# Fitting an Antibody to a Nuclear Transport Factor 2 Family Protein

How do you grip a surface where greasy and charged side chains sit side by side? Our target, a nuclear transport factor 2 family protein from Gammaproteobacteria, poses that problem: covering its hydrocarbon can also take water away from its charges. Every structure and binding verdict here comes from computation, not experiment.

The target: MNDSKKLEHFLHVQVEHWNKGDKEGFLGCYRDIAENGLDIEYVGYPKADPWVTLNAMWDQEREKIRIDILAAIVSGNEAACHHRNNRTTGEPATHTIELYKFENGHLSARYFIGR

The starting antibody Fv: VH: QVQLQQSGADLVRPGASVKLSCTASGFLFFLFSIHWVKQRPEQGLEWIGRIYELFQDIKYAPKFQDKATLTADTSSNTAYLQLSSLTSEDTAVYYCGRVNSKSSWGQGTTLTVSS VL: DIVMTQSQKLMSTSVGDRVSITCKASQIVSYRVAWYQQKPGQSPKPLIYLASKRQTGVPDRFTGSGSGTDFTLTINNVQSDDLADYFCLQDSLSSDTFGAGTKLELK

This is the structural model for those sequences.
């Protein structure tokens, strides 16, 4: 599977695992694509260990949020996604823009959180 | 080692305001919800509110909605609790804490409101 | 807001006993309940999270159980070091609330 196809597969499957509450499947998507490394940045905040970041997000937000992918555009080894984060408590949805670069088994993600 | 270090004891007059601090070490606090709790002498624990800086998610218990203001400073890894219009009812120990699988609580700050 | 009720404010016990401390939520909180131990002059010490999972370093004699609205902290083979106040906390999706606490003391 080429990098573009791997990236497109990852973008959808990781959300499927999130929505169905499968933590090991969710983390597994990141492990499988990021064979040679993973970087996650929330824009405006320091980079942290990506696995600490993913676990923190799961543990604190998974039950609060169901994700709709409103757009996902893959171009070569890069992608941009627009997520609507629906609140299970009935609060207004929040939005994120996610930028991905995938090259030589390394995944870099940059997340913009809508306010 | 995950730690939360709180500011020292304070003695203030009624009607004043005070700002209590809670500095994290061993983790980047913006990735986690930081909770504030009040405990009056020989009484139980009262939840004041939480701040989850990454998502700018601030919640207050109804009792504290007009008393407390939660803020944070990512550059100093510090959360703050500001208490306004102090009365003798605000005399208590105040704890900050990180909840969930790696819970950790600060040592507490004793606030005394006295004429 | 969800009210957490610890109906027993004070419980007397003896070293070696088995003690059950209860906490009832005013509405369903699923498994999002934690238990804390507090000794005089000390900060709360976390014991249990997600109703039944022990925090690192907490002895096996502390067990948590329950789901939905009814939760129990069980202390087997009570030691003198276990004499303290115990609080439940609901860690819900919107806000947190504590129970009023249960003091465990020697007979």
């Amino acid at each position: 599977m080429n990098d573009s196809k791997k990236l497109e597969h990852f973008l959808h499957v990781q959300v499927e695992h999130w929505n169905k509450g499968d933590k090991e499947g969710f983390l597994g998507c990141y492990r499988d694509i990021a064979e040679n490394g993973l970087d996650i940045e929330y824009v405006g905040y320091p980079k942290a260990d990506p696995w600490v970041t993913l676990n923190a997000m799961w543990d604190q937000e998974r039950e609060k949020i169901r994700i709709d992918i409103l757009a996902a555009i893959v171009s070569g080894n890069e992608a941009a996604c627009h997520h609507r984060n629906n609140r299970t408590t009935g609060e207004p949805a929040t939005h994120t823009i996610e930028l991905y670069k995938f090259e030589n088994g390394h995944l870099s993600a940059r997340y913009f959180i809508g306010r | 080692q995950v730690q939360l270090q709180q500011s020292g004891a304070d003695l203030v007059r009624p009607g004043a305001s005070v700002k209590l601090s809670c500095t994290a070490s061993g983790f980047l606090f913006f990735l986690f919800s930081i909770h504030w709790v009040k405990q009056r002498p020989e009484q139980g624990l009262e939840w004041i509110g939480r701040i989850y800086e990454l998502f700018q998610d601030i919640k207050y218990a109804p009792k504290f909605q007009d008393k407390a203001t939660l803020t944070a400073d990512t550059s100093s890894n510090t959360a703050y609790l500001q208490l306004s219009s102090l009365t003798s009812e605000d005399t208590a120990v105040y704890y900050c804490g990180r909840v969930n699988s790696k819970s950790s609580w600060g040592q507490g700050t004793t606030l005394t409101v006295s004429s | 807001d969800i009210v957490m009720t610890q109906s027993q404010k004070l419980m007397s016990t003896s070293v070696g006993d088995r003690v059950s401390i209860t906490c009832k939520a005013s509405q369903i909180v699923s498994y999002r309940v934690a238990w804390y131990q507090q000794k005089p002059g000390q900060s709360p010490k976390p014991l249990i999270y997600l109703a039944s999972k022990r925090q690192t370093g907490v002895p096996d004699r502390f067990t948590g159980s329950g789901s939905g609205t009814d939760f129990t902290l069980t202390i087997n083979n009570v030691q003198s070091d276990d004499l303290a106040d115990y609080f439940c906390l609901q860690d819900s999706l919107s806000s947190d609330t504590f129970g009023a606490g249960t003091k465990l003391e020697l007979k």

Numbering runs sequentially along each chain. Antibody residues are labelled VH or VL; all others belong to the target. At the outset, VH loops CDR-H1 and CDR-H2 cover Tyr42, Tyr45 and the helix bearing Gln60, while VL meets Glu63 and Lys64. Each candidate modifies the incumbent, our best design so far.

## 1. VH Q56E and VL R32F

When VH Q56E and VL R32F enter the starting design, predicted binding declines. VH Glu56 turns a simple contact with Arg115 into a salt bridge. VL Phe32 gives up arginine's bridge to Glu63 and lies against Glu63 and Lys64. We cannot separate the effects, and the starting design stays.

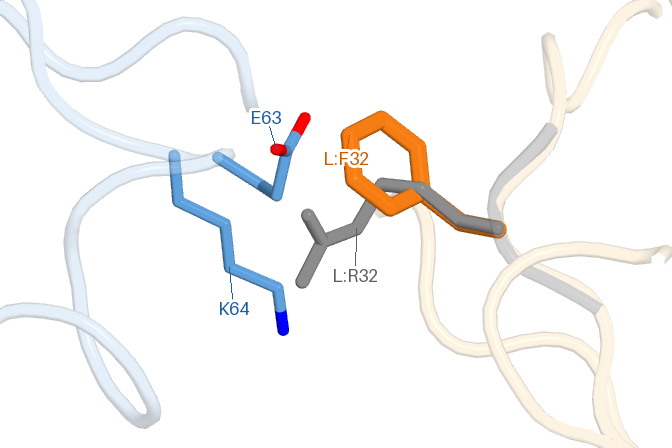
VL R32F beside target Glu63 and Lys64, with the old side chain gray, the new one orange and target residues blue. The close-ups each come from a single predicted structure, whose polar contacts are dashed; the discussion ignores those that don't recur across predictions.

## 2. VH S33F, VH L54I and VL L93F

Here's the deal with VH S33F, VH L54I and VL L93F: predicted binding is far worse. VH Phe33 crowds against Gln60, whose hydrogen bonds to VH residues 31, 33 and 52 disappear. VH Ile54 loses Ile113, and VL Phe93 leaves Glu63 and Lys64. Bulk seems a poor replacement for polar pairing.

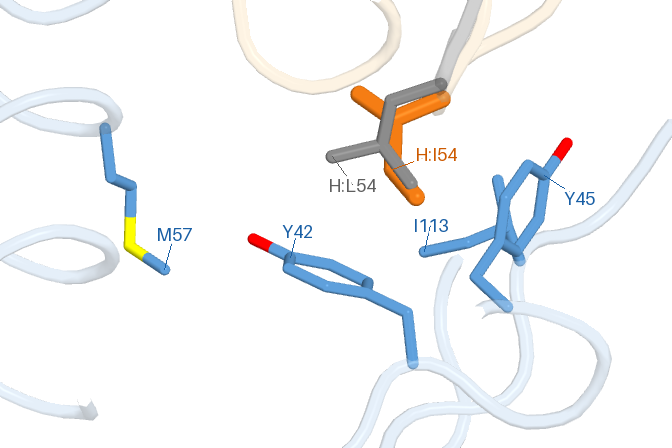
VH L54I near target Tyr42, Tyr45, Met57 and Ile113.

## 3. VH F30I and VH Q56D

In our screen, VH F30I with VH Q56D is predicted to weaken binding. In CDR-H1, VH Ile30 keeps Tyr45 but loses Pro46. VH Asp56 bridges to Arg115, yet again without overall benefit, perhaps because pairing charges barely repays their lost hydration.

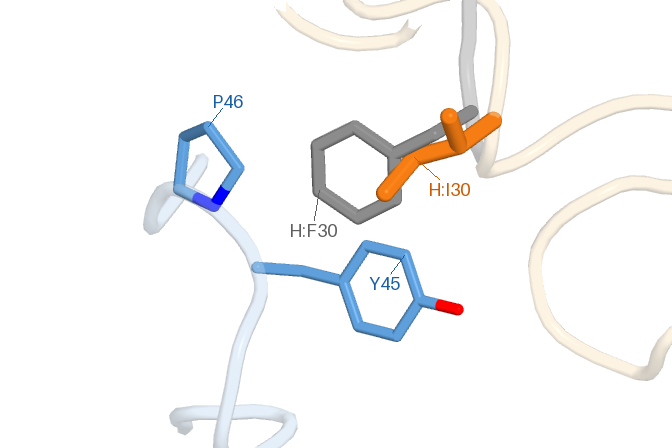
VH F30I beside target Tyr45 and Pro46.

## 4. VH Y52E and VH F55L

The computed outcome of VH Y52E with VH F55L is a loss of binding. VH Tyr52 hydrogen-bonded to Gln60 and rested against Glu61; its replacement puts negative charge beside that acid, presumably repelling it. The smaller VH Leu55 also lets go of Met57 and Ile113.

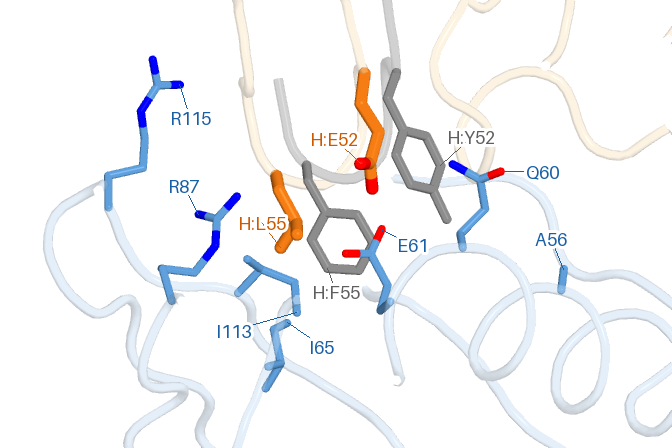
VH Y52E and F55L near target Gln60, Glu61 and Ile113.

## 5. VH F55R, VL Y31H and VL R32F

For VH F55R, VL Y31H and VL R32F, the predicted verdict is stronger binding. VH Arg55 forms a salt bridge with Glu61 while still touching Ile113. VL His31 hydrogen-bonds to Glu63, where tyrosine had no stable contact, plausibly compensating for the bridge that VL Phe32 gives up. The pose shifts, and VH Tyr52 moves its hydrogen bond to Glu61. All three substitutions enter the new incumbent.

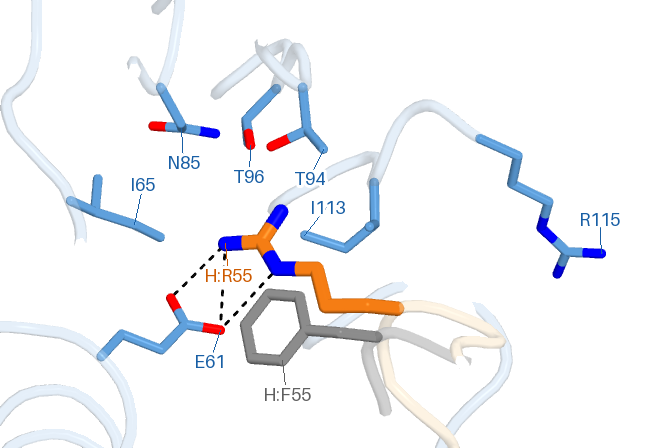
VH F55R near target Glu61, Thr94 and Ile113.

## 6. VH F30L, L54H and S101T

When we introduce VH F30L, L54H and S101T, modelled binding falls sharply. VH Leu30 only grazes Tyr45, and VH His54 abandons Tyr42 and Tyr45. In CDR-H3, VH Thr101 swaps serine's hydrogen bonds to Asp59 for contact with Gln60. The pose moves, possibly because the hold on the tyrosines loosens.

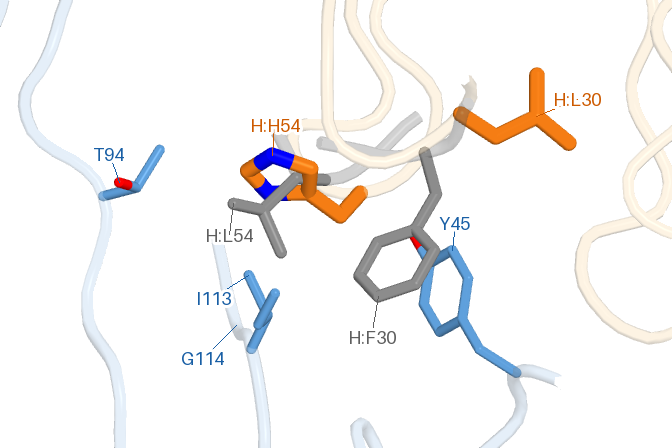
VH F30L and L54H near target Tyr45 and Ile113.

## 7. VH Y52D and L54F

So what about VH Y52D with L54F? It is predicted to bind far worse. Short, acidic VH Asp52 loses the ring's contacts with Gln60 and Glu61, including the hydrogen bond. VH Phe54 keeps Tyr42 and Ile113 but misses Tyr45. The incumbent stands.

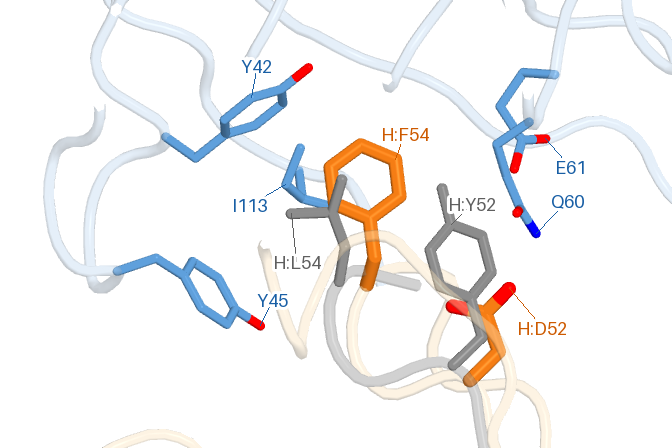
VH Y52D and L54F near target Tyr42, Tyr45, Gln60, Glu61 and Ile113.

## 8. VH S33L and VL H31E

Our screen predicts that VH S33L with VL H31E greatly weakens binding. VH Leu33 retains the backbone hydrogen bond to Gln60 but cannot supply serine's side-chain bond. VL Glu31 loses hold of Glu63, as we might expect of two acids.

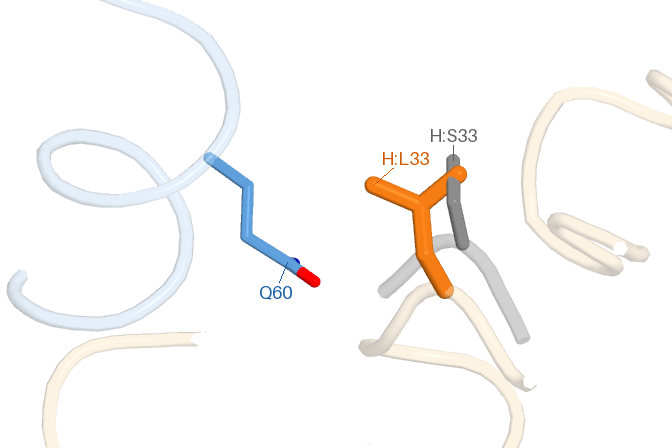
VH S33L beside target Gln60.

## 9. VH F32Y and S33D

The predicted outcome of VH F32Y with S33D is a gain in binding. VH Tyr32 preserves the ring's contacts with Ala56, Asp59 and Gln60, and adds a hydrogen bond to Asp59. VH Asp33 maintains serine's bonds to Gln60. The added hydroxyl is a tempting explanation, but the substitutions arrive together, and both pass into the new incumbent.

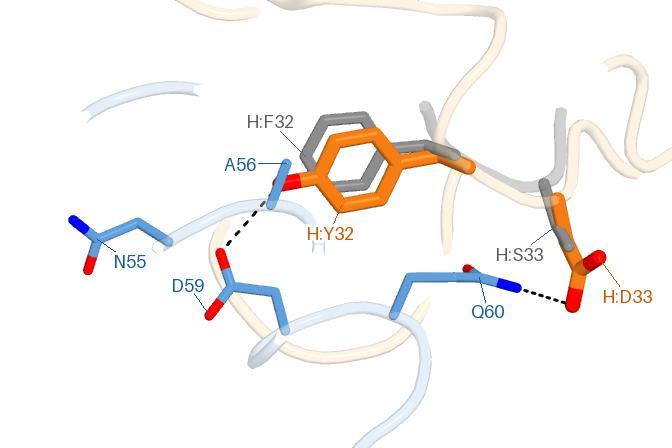
VH F32Y and S33D beside target Ala56, Asp59 and Gln60.

## 10. VH E53L and L54F

For VH E53L with L54F, the computed verdict is weaker binding. VH residue 53 bonds to Tyr45 through its backbone either way. VH Phe54 gains Met57 and trades its nonpolar contact with Tyr45 for a backbone bond. Nearby, VH Leu31 loses Tyr42 and VH Gln56 its bond to Arg115, suggesting the neighbours are disturbed.

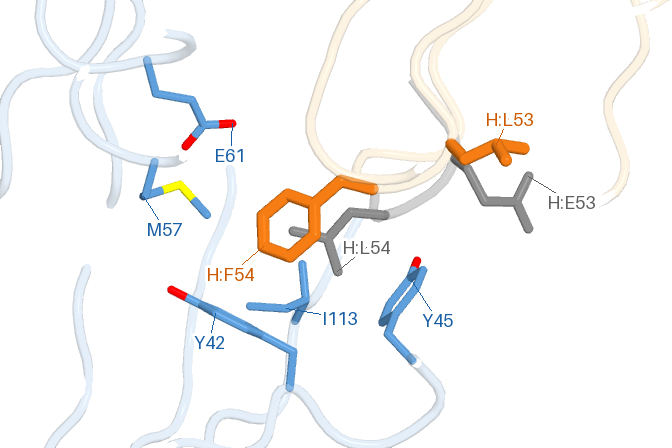
VH E53L and L54F near target Tyr42, Tyr45, Met57 and Ile113.

## 11. VH L54K, VH R98L and VL L50E

When VH L54K, VH R98L and VL L50E go in, predicted binding declines. VH Lys54 bonds to Tyr42 and bridges to Glu61, but surrenders Tyr45 and Ile113. VH Leu98 loses arginine's faint contact with Asp59. VL Glu50 sets an acid against Glu63, where leucine rested, likely adding repulsion.

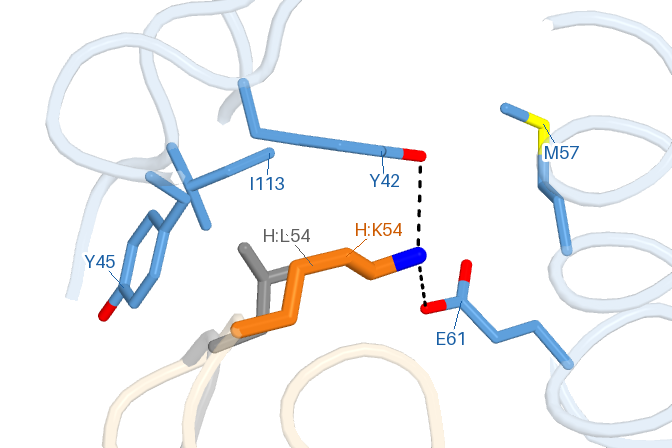
VH L54K near target Tyr42, Tyr45, Glu61 and Ile113.

## 12. VH F30H and VL S30K

Here's how VH F30H with VL S30K fares: it is predicted to bind better. VH His30 keeps a ring against Tyr45 but releases Tyr42. VL Lys30 just brushes Thr88, where serine had no steady partner. These contacts hardly explain the gain, though elsewhere VH Leu31 reaches Met57 and VH Lys59 bridges to Glu91. This candidate becomes the incumbent.

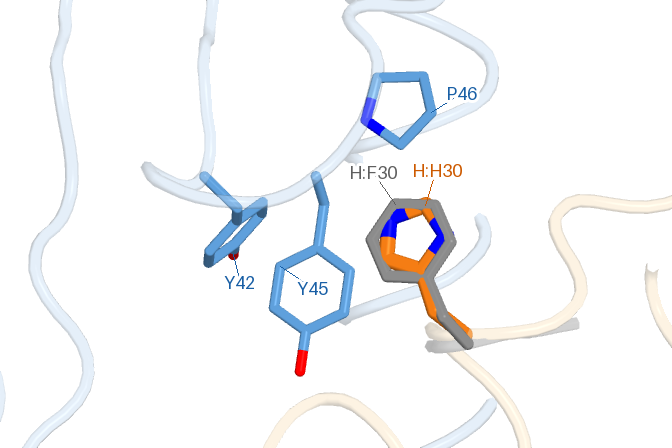
VH F30H near target Tyr42, Tyr45 and Pro46.

## 13. VH L31M, VH R50H and VL L93D

In our screen, VH L31M, VH R50H and VL L93D leave predicted binding about the same. VH Met31 reproduces leucine's contacts with Tyr42, Thr53, Ala56 and Met57. VH His50 drops a marginal contact with Glu91, and VL Asp93 merely skims Thr89 and Glu91. We keep the incumbent.

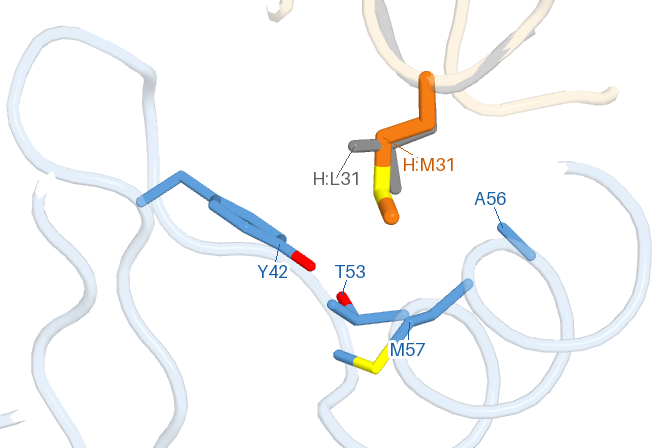
VH L31M among target Tyr42, Thr53, Ala56 and Met57.

## 14. VH Y32L and VL D91W

The modelled outcome of VH Y32L with VL D91W is a large loss of binding. Without the ring and hydroxyl, VH Leu32 leaves Ala56 and Asp59 and scarcely reaches Gln60. In CDR-L3, VL Trp91 lies against Lys64 and keeps its backbone bond, but cannot replace aspartate's salt bridge.

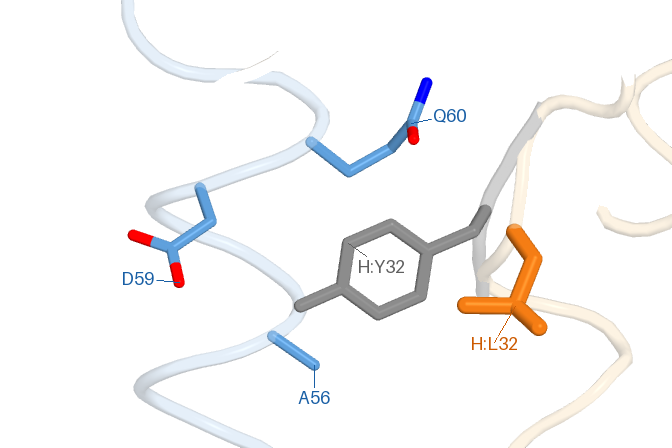
VH Y32L near target Ala56, Asp59 and Gln60.

## 15. VH Y32F, VH D33R and VL D91A

For VH Y32F, VH D33R and VL D91A, the predicted verdict is much weaker binding. VH Phe32 loses Asp59, VH Arg33 redirects its side-chain bond to the backbone of Gln60, and VL Ala91 forfeits the Lys64 bridge. Any of these could contribute, and the incumbent holds.

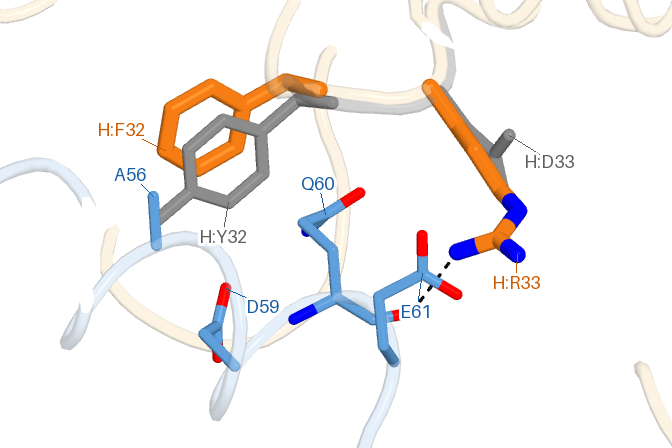
VH Y32F and D33R near target Ala56, Asp59, Gln60 and Glu61.

## What the target wants

Candidate 12 is the overall best, with a confidently modelled interface and far better predicted binding than the start. It carries VH F30H, F32Y, S33D and F55R, plus VL S30K, Y31H and R32F.

Its sequence: VH: QVQLQQSGADLVRPGASVKLSCTASGFLFHLYDIHWVKQRPEQGLEWIGRIYELRQDIKYAPKFQDKATLTADTSSNTAYLQLSSLTSEDTAVYYCGRVNSKSSWGQGTTLTVSS VL: DIVMTQSQKLMSTSVGDRVSITCKASQIVKHFVAWYQQKPGQSPKPLIYLASKRQTGVPDRFTGSGSGTDFTLTINNVQSDDLADYFCLQDSLSSDTFGAGTKLELK

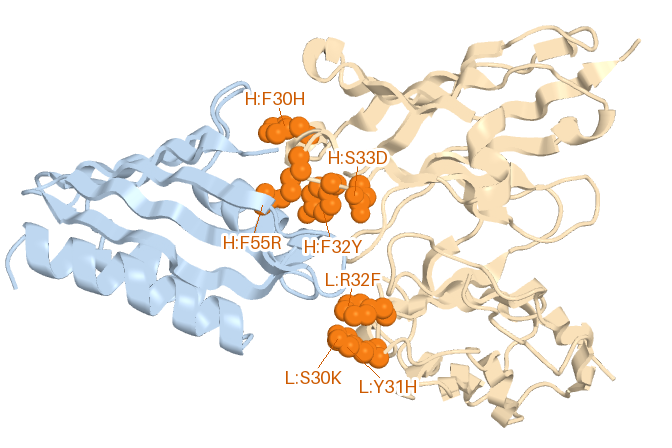
The final complex, with the target pale blue, the binder pale orange and side chains changed from the start as orange spheres.

Because substitutions always came in groups, our preferences are inferences. Over the hydrophobic patch of Tyr42, Tyr45, Met57 and Ile113, the predictions favor leucine at VH 54, leucine or methionine at VH 31, and a ring at VH 30.

Along the helix, they favor hydrogen-bonding partners: tyrosine at VH 32 for Asp59, a small polar residue at VH 33 for Gln60, and tyrosine at VH 52 with arginine at VH 55 for Glu61. In the adjoining loop, they favor histidine at VL 31 for Glu63, supported by phenylalanine at VL 32, and aspartate at VL 91 for Lys64.

They disfavor acids facing Glu61 or Glu63, bulk at VH 33, and replacing VH Leu54. Nor does a new salt bridge guarantee a predicted gain, as the candidates with acids facing Arg115 show. The favored designs satisfy the target's polar groups while keeping its hydrophobic patch covered.